Target, a protein tyrosine phosphatase from Spirochaetota: MYNVMFICTGNICRSPLAHAVMEQLVKEQGLEKSVSVDSSGTDAWHSGEMTDSRMRTTAARHGVKVHHRAQRLSAADFAKFNLLLVMDSQNYRNAVSLAKTPQERDKVKMFREFDPQGTGDVPDPWYGDMTDFETVWTMVDRTCRALLDEIKTRI

Starting binder: GRKLTKKDKDYIRSVHDISSHIAHKLGVLNDEQMDELSPILHSAIKKEAKYLSDEEMAEKMFEEAVELLIKQGVKEKNIEKFGELFEELLAKL

Here is the predicted structure of the unmutated complex.
Amino acid sequence: MYNVMFICTGNICRSPLAHAVMEQLVKEQGLEKSVSVDSSGTDAWHSGEMTDSRMRTTAARHGVKVHHRAQRLSAADFAKFNLLLVMDSQNYRNAVSLAKTPQERDKVKMFREFDPQGTGDVPDPWYGDMTDFETVWTMVDRTCRALLDEIKTRI
Amino acid sequence: GRKLTKKDKDYIRSVHDISSHIAHKLGVLNDEQMDELSPILHSAIKKEAKYLSDEEMAEKMFEEAVELLIKQGVKEKNIEKFGELFEELLAKL
């Protein structure tokens, strides 16, 4: 089983979207027995809360259903997951601070390293309007598709 | 209106996060009602954050959250507890 975790700050917008998109792609390609997906946040304020309603609405417009309740990234996740994908540079710094070894730290990568249109942050749409949520959708969908292609070479 | 710095945005986001956390922790709103909280706070931020100090914005966000709780029929005892926890957590920022 190849285990992937997506990480943002609150686990209510960007990482739950990537989680849902990747799960749907994994299912569509018949990879459920080979690839497992989860998501978390670098802080705990929203733990137990449903994904932001604006993000759920945006995903639903594209045929993706999001059902994730927020959770906080824990040190135990470094043992459980093969790849920990952070949405921005602040998420990166916070995630690596929990890593206990160089091997654990090496599991943390910027999500958009897999983006065929270029690296960088996935912008946080929280302050924005629905066009900002659509921008995040486009980046996440595109990047998840390329990411799954890469993961398929590893399994 | 003023230009919001990163520090201002982080503070205002923390106020939202505190409000959401407390409402969820107290169990005073179900998931559907929780979905109403963030749009109300975001609307207030978008309209007023550049015209209010951070403290005034936090007060406005608190008032909007309490108005929602009242509208949803939350009991006065729980609204009072929401206010107590809000002040406690805000002071730790």
């Amino acid at each position: 089983m190849y285990n992937v975790m997506f990480i943002c700050t609150g686990n209510i917008c960007r990482s739950p979207l990537a989680h849902a998109v990747m799960e749907q792609l994994v299912k569509e390609q018949g990879l459920e027995k080979s690839v497992s997906v989860d998501s978390s946040g670098t802080d705990a304020w929203h733990s137990g809360e449903m994904t932001d309603s604006r993000m759920r609405t945006t995903a639903a417009r594209h045929g993706v259903k999001v059902h994730h309740r927020a959770q906080r990234l824990s040190a135990a996740d470094f043992a459980k997951f093969n790849l920990l994908l952070v949405m921005d540079s602040q998420n990166y710094r916070n995630a690596v601070s929990l890593a206990k070894t160089p091997q654990e730290r090496d599991k943390v990568k910027m999500f958009r390293e897999f983006d065929p249109q270029g690296t960088g942050d996935v912008p946080d749409p929280w302050y924005g309007d629905m066009t900002d949520f659509e921008t995040v959708w486009t980046m996440v969908d595109r990047t998840c598709r390329a990411l799954l292609d890469e993961i398929k070479t590893r399994i | 209106g003023r230009k919001l710095t990163k520090k201002d945005k982080d503070y205002i986001r923390s106020v939202h996060d505190i409000s959401s956390h407390i409402a969820h922790k107290l169990g005073v709103l179900n998931d559907e009602q929780m979905d109403e909280l963030s749009p109300i706070l975001h609307s207030a931020i978008k309209k007023e954050a550049k015209y209010l100090s951070d403290e005034e914005m936090a007060e406005k966000m608190f008032e909007e959250a309490v108005e929602l709780l009242i509208k949803q029929g939350v009991k006065e005892k729980n609204i009072e507890k929401f206010g107590e926890l809000f002040e406690e957590l805000l002071a730790k920022l």

The site consists mostly of target loops, which present D43, W45 to M50, R69, D124, W126 and Y127, together with the helical residues S53, R54 and R56. The helical binder meets it mainly through helices 1 and 2. All structures and changes in binding described here are predictions, not measurements.

## Serine 20 and histidine 21

In binder helix 1, S20 hydrogen-bonds to target E49, while H21 lies against target W45 and bonds to its backbone. What does S20M+H21Y do?

Predicted binding is essentially unchanged, and the starting design stays. M20 only grazes E49, and Y21 meets W45 without the hydrogen bond. Binder D17 also slips off W45, and I45 off target W126. The lost bonds seem dispensable, unless the larger side chains compensate.

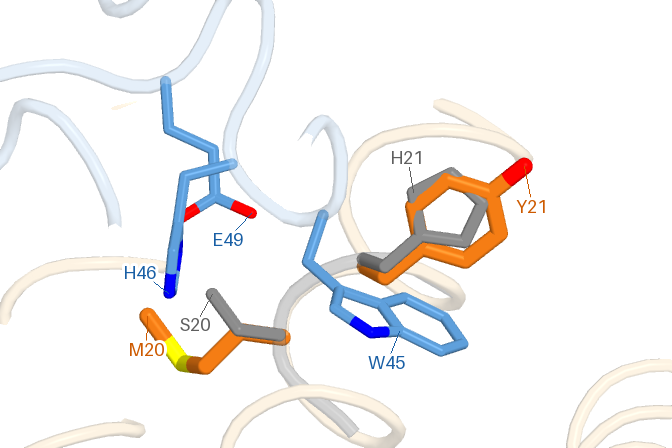
S20M+H21Y near target W45, H46 and E49, with old side chains gray, new ones orange and target residues blue. Only one of the repeated predictions is pictured each time, with dashes for its possible hydrogen bonds; the discussion ignores those that don't recur across predictions.

## Serine 19

Binder S19, in helix 1, has no lasting contact with the target. How does S19L fare?

This candidate is a better predicted binder and becomes the best design so far. L19 also stays off the target, so contacts do not explain the gain. Leucine favors helices more than serine does and may steady this one.

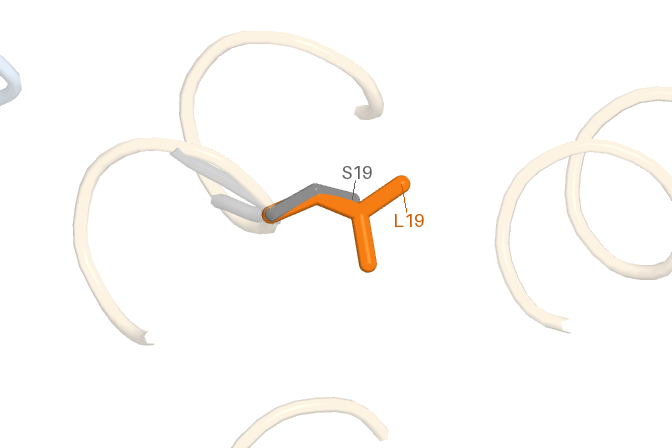
S19L, with no target residue near enough to draw.

## Positions 13, 20 and 45

Binder R13 forms a salt bridge with target D124 and rests against W126. S20 bonds to E49, and I45 in helix 2 touches W126 and Y127. What follows from R13Q+S20M+I45T?

The candidate is a far poorer predicted binder, with no reliable placement on the target. Glutamine lacks the charge for a salt bridge and threonine offers aromatic rings less nonpolar surface, but the mutations' effects cannot be separated.

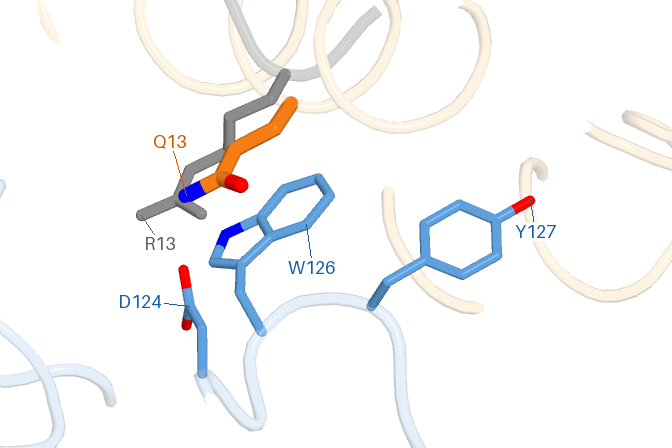
R13Q beside target D124, W126 and Y127.

## Glutamate 56

Binder E56 sits in helix 3, outside the interface. Does E56Q matter?

Predicted binding stays about the same. Q56 makes no contact either, so the charge here appears unimportant.

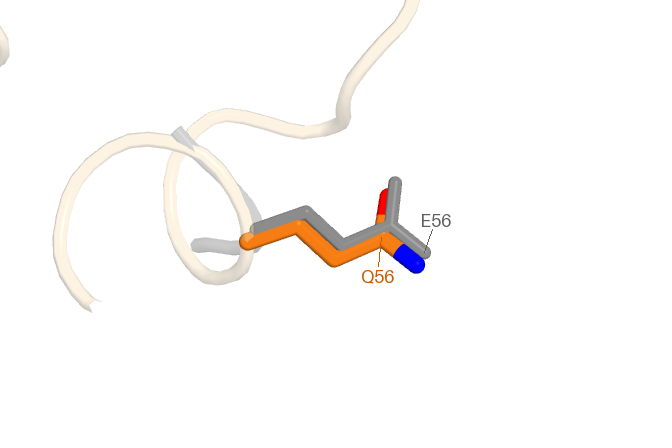
E56Q, with no target residue in drawing range.

## Glutamate 48 and lysine 50

Neither binder E48, in helix 2, nor K50, in the following loop, engages the target. What about E48D+K50R?

The modelled interaction holds level, and neither mutation is kept. Both preserve charge and remain clear of the target, which probably explains the indifference.

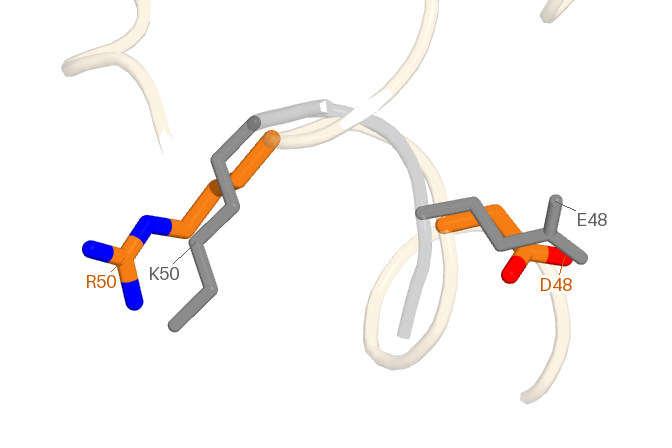
E48D+K50R, with no target residue close enough to show.

## Arginine 13

Binder R13 pairs with target D124 and leans on W126. What happens with R13E alone?

Predicted binding is sharply reduced, and the binder has no dependable docked position. Glutamate would face D124 with a like charge, probably turning attraction into repulsion. The loss of positive charge here could also account for the earlier result with R13Q.

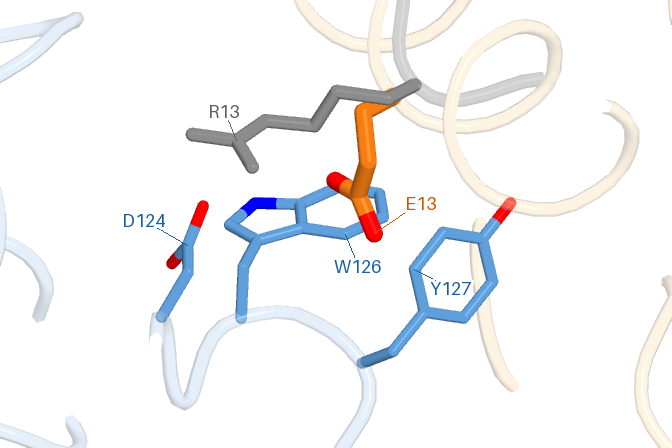
R13E laid onto the earlier design's pose, with target D124, W126 and Y127.

## Lysines 50 and 81

Binder K50 and K81, the latter in helix 4, both lie off the interface. What is the effect of K50R+K81E?

The candidate is neither a better nor a poorer predicted binder and is set aside. The new residues do not reach the target. Binder I45 loses touch with W126, at no evident cost.

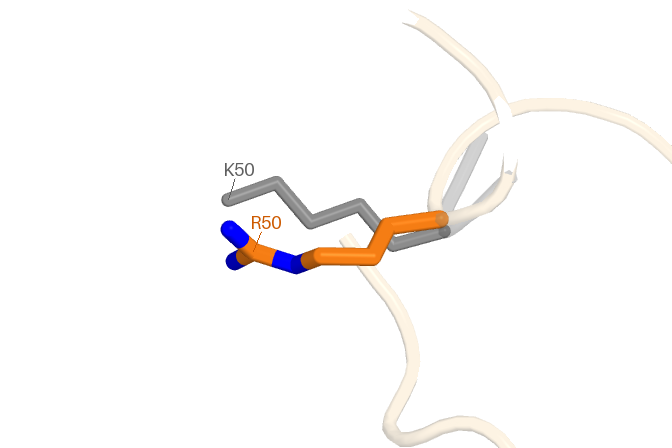
K50R, with no target residue nearby to draw.

## Aspartate 35

In binder helix 2, D35 nestles against target S53 and forms a salt bridge with R56. How does D35A compare?

It is predicted to destabilize the complex. A35 hardly reaches either residue, and the likely cost is the lost pairing with the positive R56.

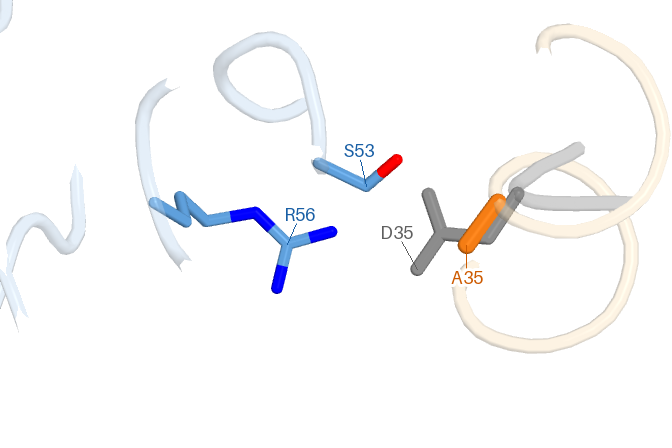
D35A next to target S53 and R56.

## Serine 20

The small binder residue S20 hydrogen-bonds to target E49. What does S20Y bring?

The modelled interaction gets much weaker. Y20 lies against E49 without the bond. Binder K9 and D17 lose their hydrogen bonds to target Y127 and H46, and I45 leaves W126. Since M20 also gave up the E49 bond in a candidate that held level, the likelier problem is a rigid, bulky ring displacing helix 1.

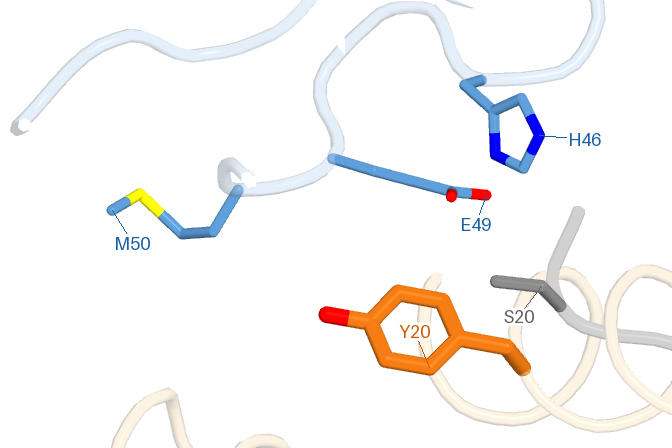
S20Y among target H46, E49 and M50.

## Proline 39 and lysine 50

Binder P39 lies within helix 2 and, like K50, has no persistent target contact. What comes of P39A+K50R?

Predicted binding is greatly improved, and both mutations enter the best design so far. Neither new residue touches the target. Proline interrupts a helix's backbone hydrogen bonding, so alanine might regularize the helix carrying D35, H42 and I45. K50R's presence in earlier neutral candidates fits that idea, but neither mutation is tested alone.

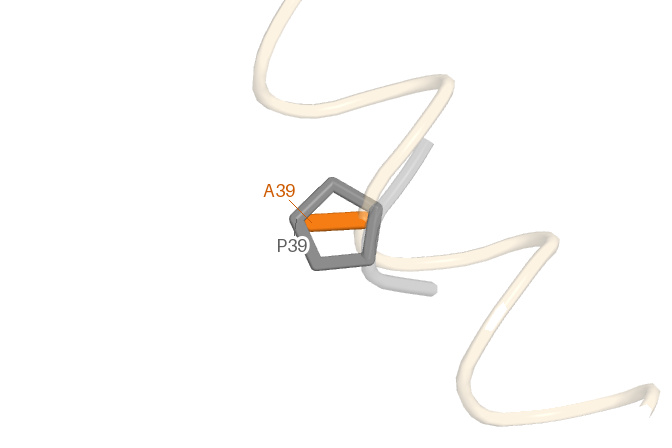
P39A, with no target residue within drawing distance.

## Lysine 9 and serine 20

Binder K9, in helix 1, lies along target Y127 and shares a backbone hydrogen bond with it, while S20 bonds to E49. How does K9Y+S20N turn out?

It is a much poorer predicted binder. Y9 keeps both interactions with Y127, whereas N20 scarcely meets E49. The lost bond or the lost positive charge may contribute, but the contacts do not readily explain so large a drop.

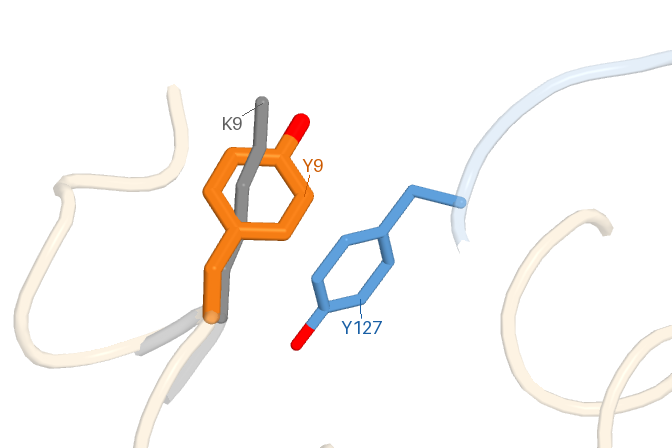
K9Y beside target Y127.

## Lysine 81

Binder K81 does not engage the target. What does K81E do by itself?

Predicted binding is effectively unchanged, so K81 stays. E81 is also out of contact, suggesting that either charge suits this spot.

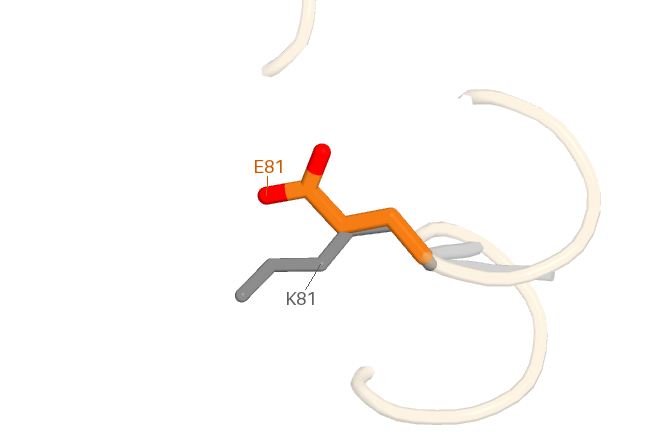
K81E, with no target residue near enough to show.

## Lysine 9 and arginine 13

Binder K9 contacts target Y127, and R13 contacts D124 and W126. What if they trade identities in K9R+R13K?

The modelled interaction is about as strong as before, and the swap is not retained. R9 keeps the Y127 contacts, and K13 still bridges to D124 and touches W126. Set against R13E, this suggests that position 13 chiefly needs a long, positive side chain.

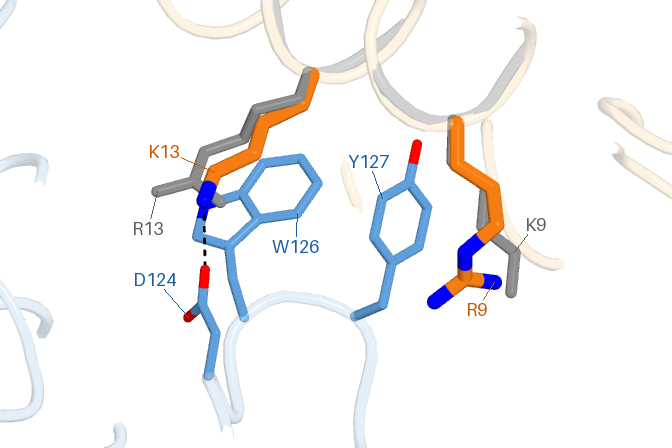
K9R+R13K with target D124, W126 and Y127.

## Positions 42, 48 and 85

Binder H42, in helix 2, sits against target R54 and W126 and hydrogen-bonds to R54. E48 and the helix 4 residue L85 are off the interface. What results from H42L+E48D+L85E?

The set is predicted to stabilize the complex and is carried into the best design so far. L42 touches the same residues without the hydrogen bond, and binder R13 gains contact with Y127. D48 and E85 stay off the target. Leucine plausibly suits the tryptophan ring and the arginine's nonpolar stem, though no single mutation can be credited.

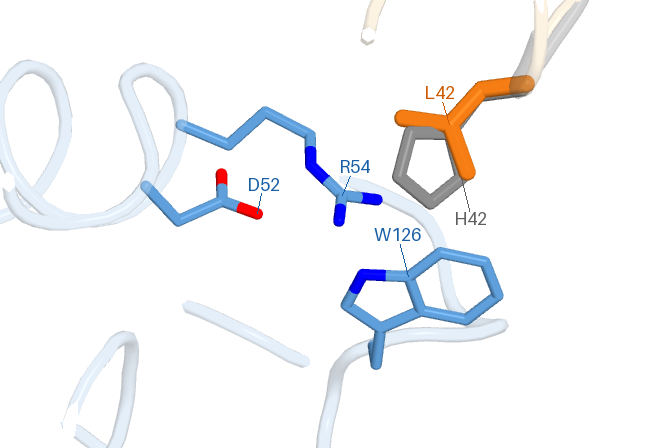
H42L near target D52, R54 and W126.

## Histidine 16 and leucine 42

Binder H16, in helix 1, and L42 both meet target W126, and L42 also touches R54. What does H16V+L42D do?

Predicted binding is severely reduced, leaving no trustworthy model of the complex. Aspartate might pair with R54, but it would put a charge against W126, and the shorter valine may not reach that ring. Either mutation could be responsible.

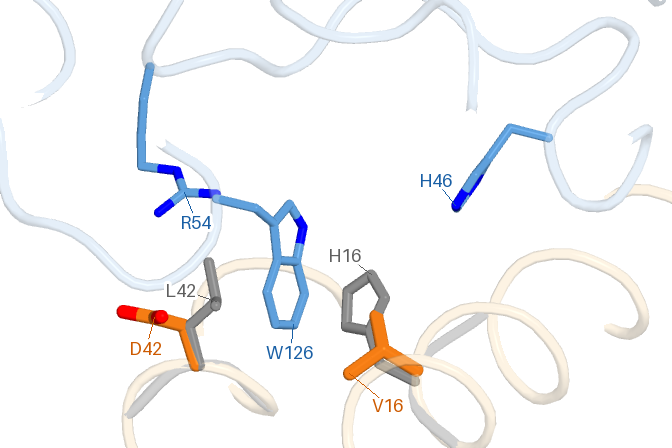
H16V+L42D overlaid on the earlier design's pose, with target H46, R54 and W126.

## Arginine 13 and isoleucine 45

Besides its D124 salt bridge, binder R13 now touches target W126 and Y127 and has a backbone hydrogen bond with Y127. I45 rests against W126. How does R13K+I45L fare?

The modelled interaction gets weaker. K13 retains D124 and W126 but lets go of Y127, and K9 loses its bond to that residue. Binder L45, L4 and I12 now touch Y127, while binder K46 approaches the like-charged target R54. The lost bonds and this repulsion may outweigh the new packing. Lysine 13 was tolerated alongside K9R, so it cannot simply be blamed.

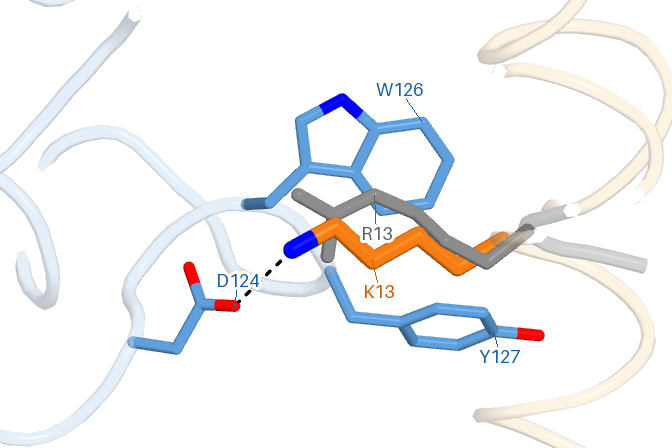
R13K against target D124, W126 and Y127.

## Positions 12, 17 and 42

Binder I12 just brushes target Y127. D17 lies against W45 and H46 and bonds to H46, but is close to the like-charged D43. L42 meets R54 and W126. What is the outcome of I12V+D17R+L42G?

This is a far poorer predicted binder, with no credible docking. Arginine could relieve repulsion with D43, but may be too large or forfeit the H46 bond. Glycine removes the side chain at 42 and tends to loosen helices. The individual effects remain unresolved.

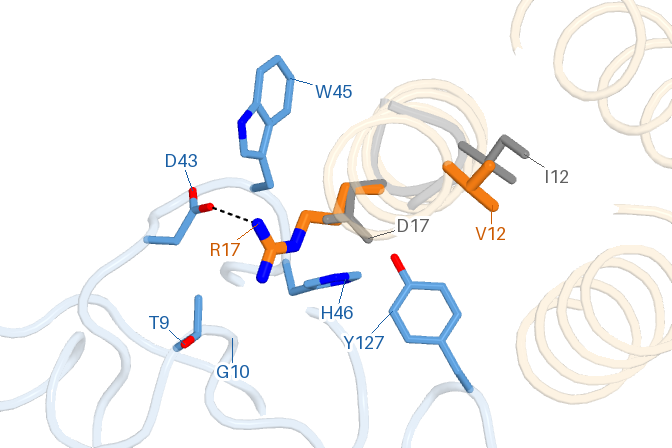
I12V+D17R with target T9, G10, D43, W45, H46 and Y127.

## What the target wants

The best design overall carries S19L+P39A+H42L+E48D+K50R+L85E. It is a far better predicted binder than the start, with a confidently modelled interface.

Final binder: GRKLTKKDKDYIRSVHDILSHIAHKLGVLNDEQMDELSAILLSAIKKDARYLSDEEMAEKMFEEAVELLIKQGVKEKNIEKFGEEFEELLAKL

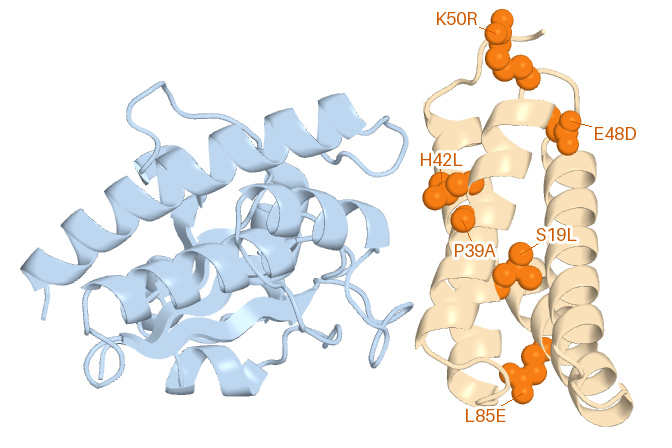
The final complex, with the target pale blue, the binder pale orange and side chains that differ from the start as orange spheres.

The predictions favor opposite charges at key sites: a positive residue at binder position 13 for target D124, and aspartate at 35 for R56. Binder D31 likewise pairs with R69, though it is never varied.

The target's aromatic residues carry much of the remaining interface. W126 is covered by binder R13, H16, L42 and I45, Y127 by K9 and R13, and W45 by D17, I18, H21 and L89. Position 42 accepts histidine or nonpolar leucine, and small S20 suits E49. Away from the contacts, the favored designs have helix-forming leucine at 19 and alanine at 39, while charge changes at 56 and 81 make little difference.

The predictions argue against a negative charge at 13, an uncharged stub at 35 and a bulky ring at 20. Less certainly, since these appear only in combinations, they also discourage aspartate or glycine at 42 and shorter side chains around W126.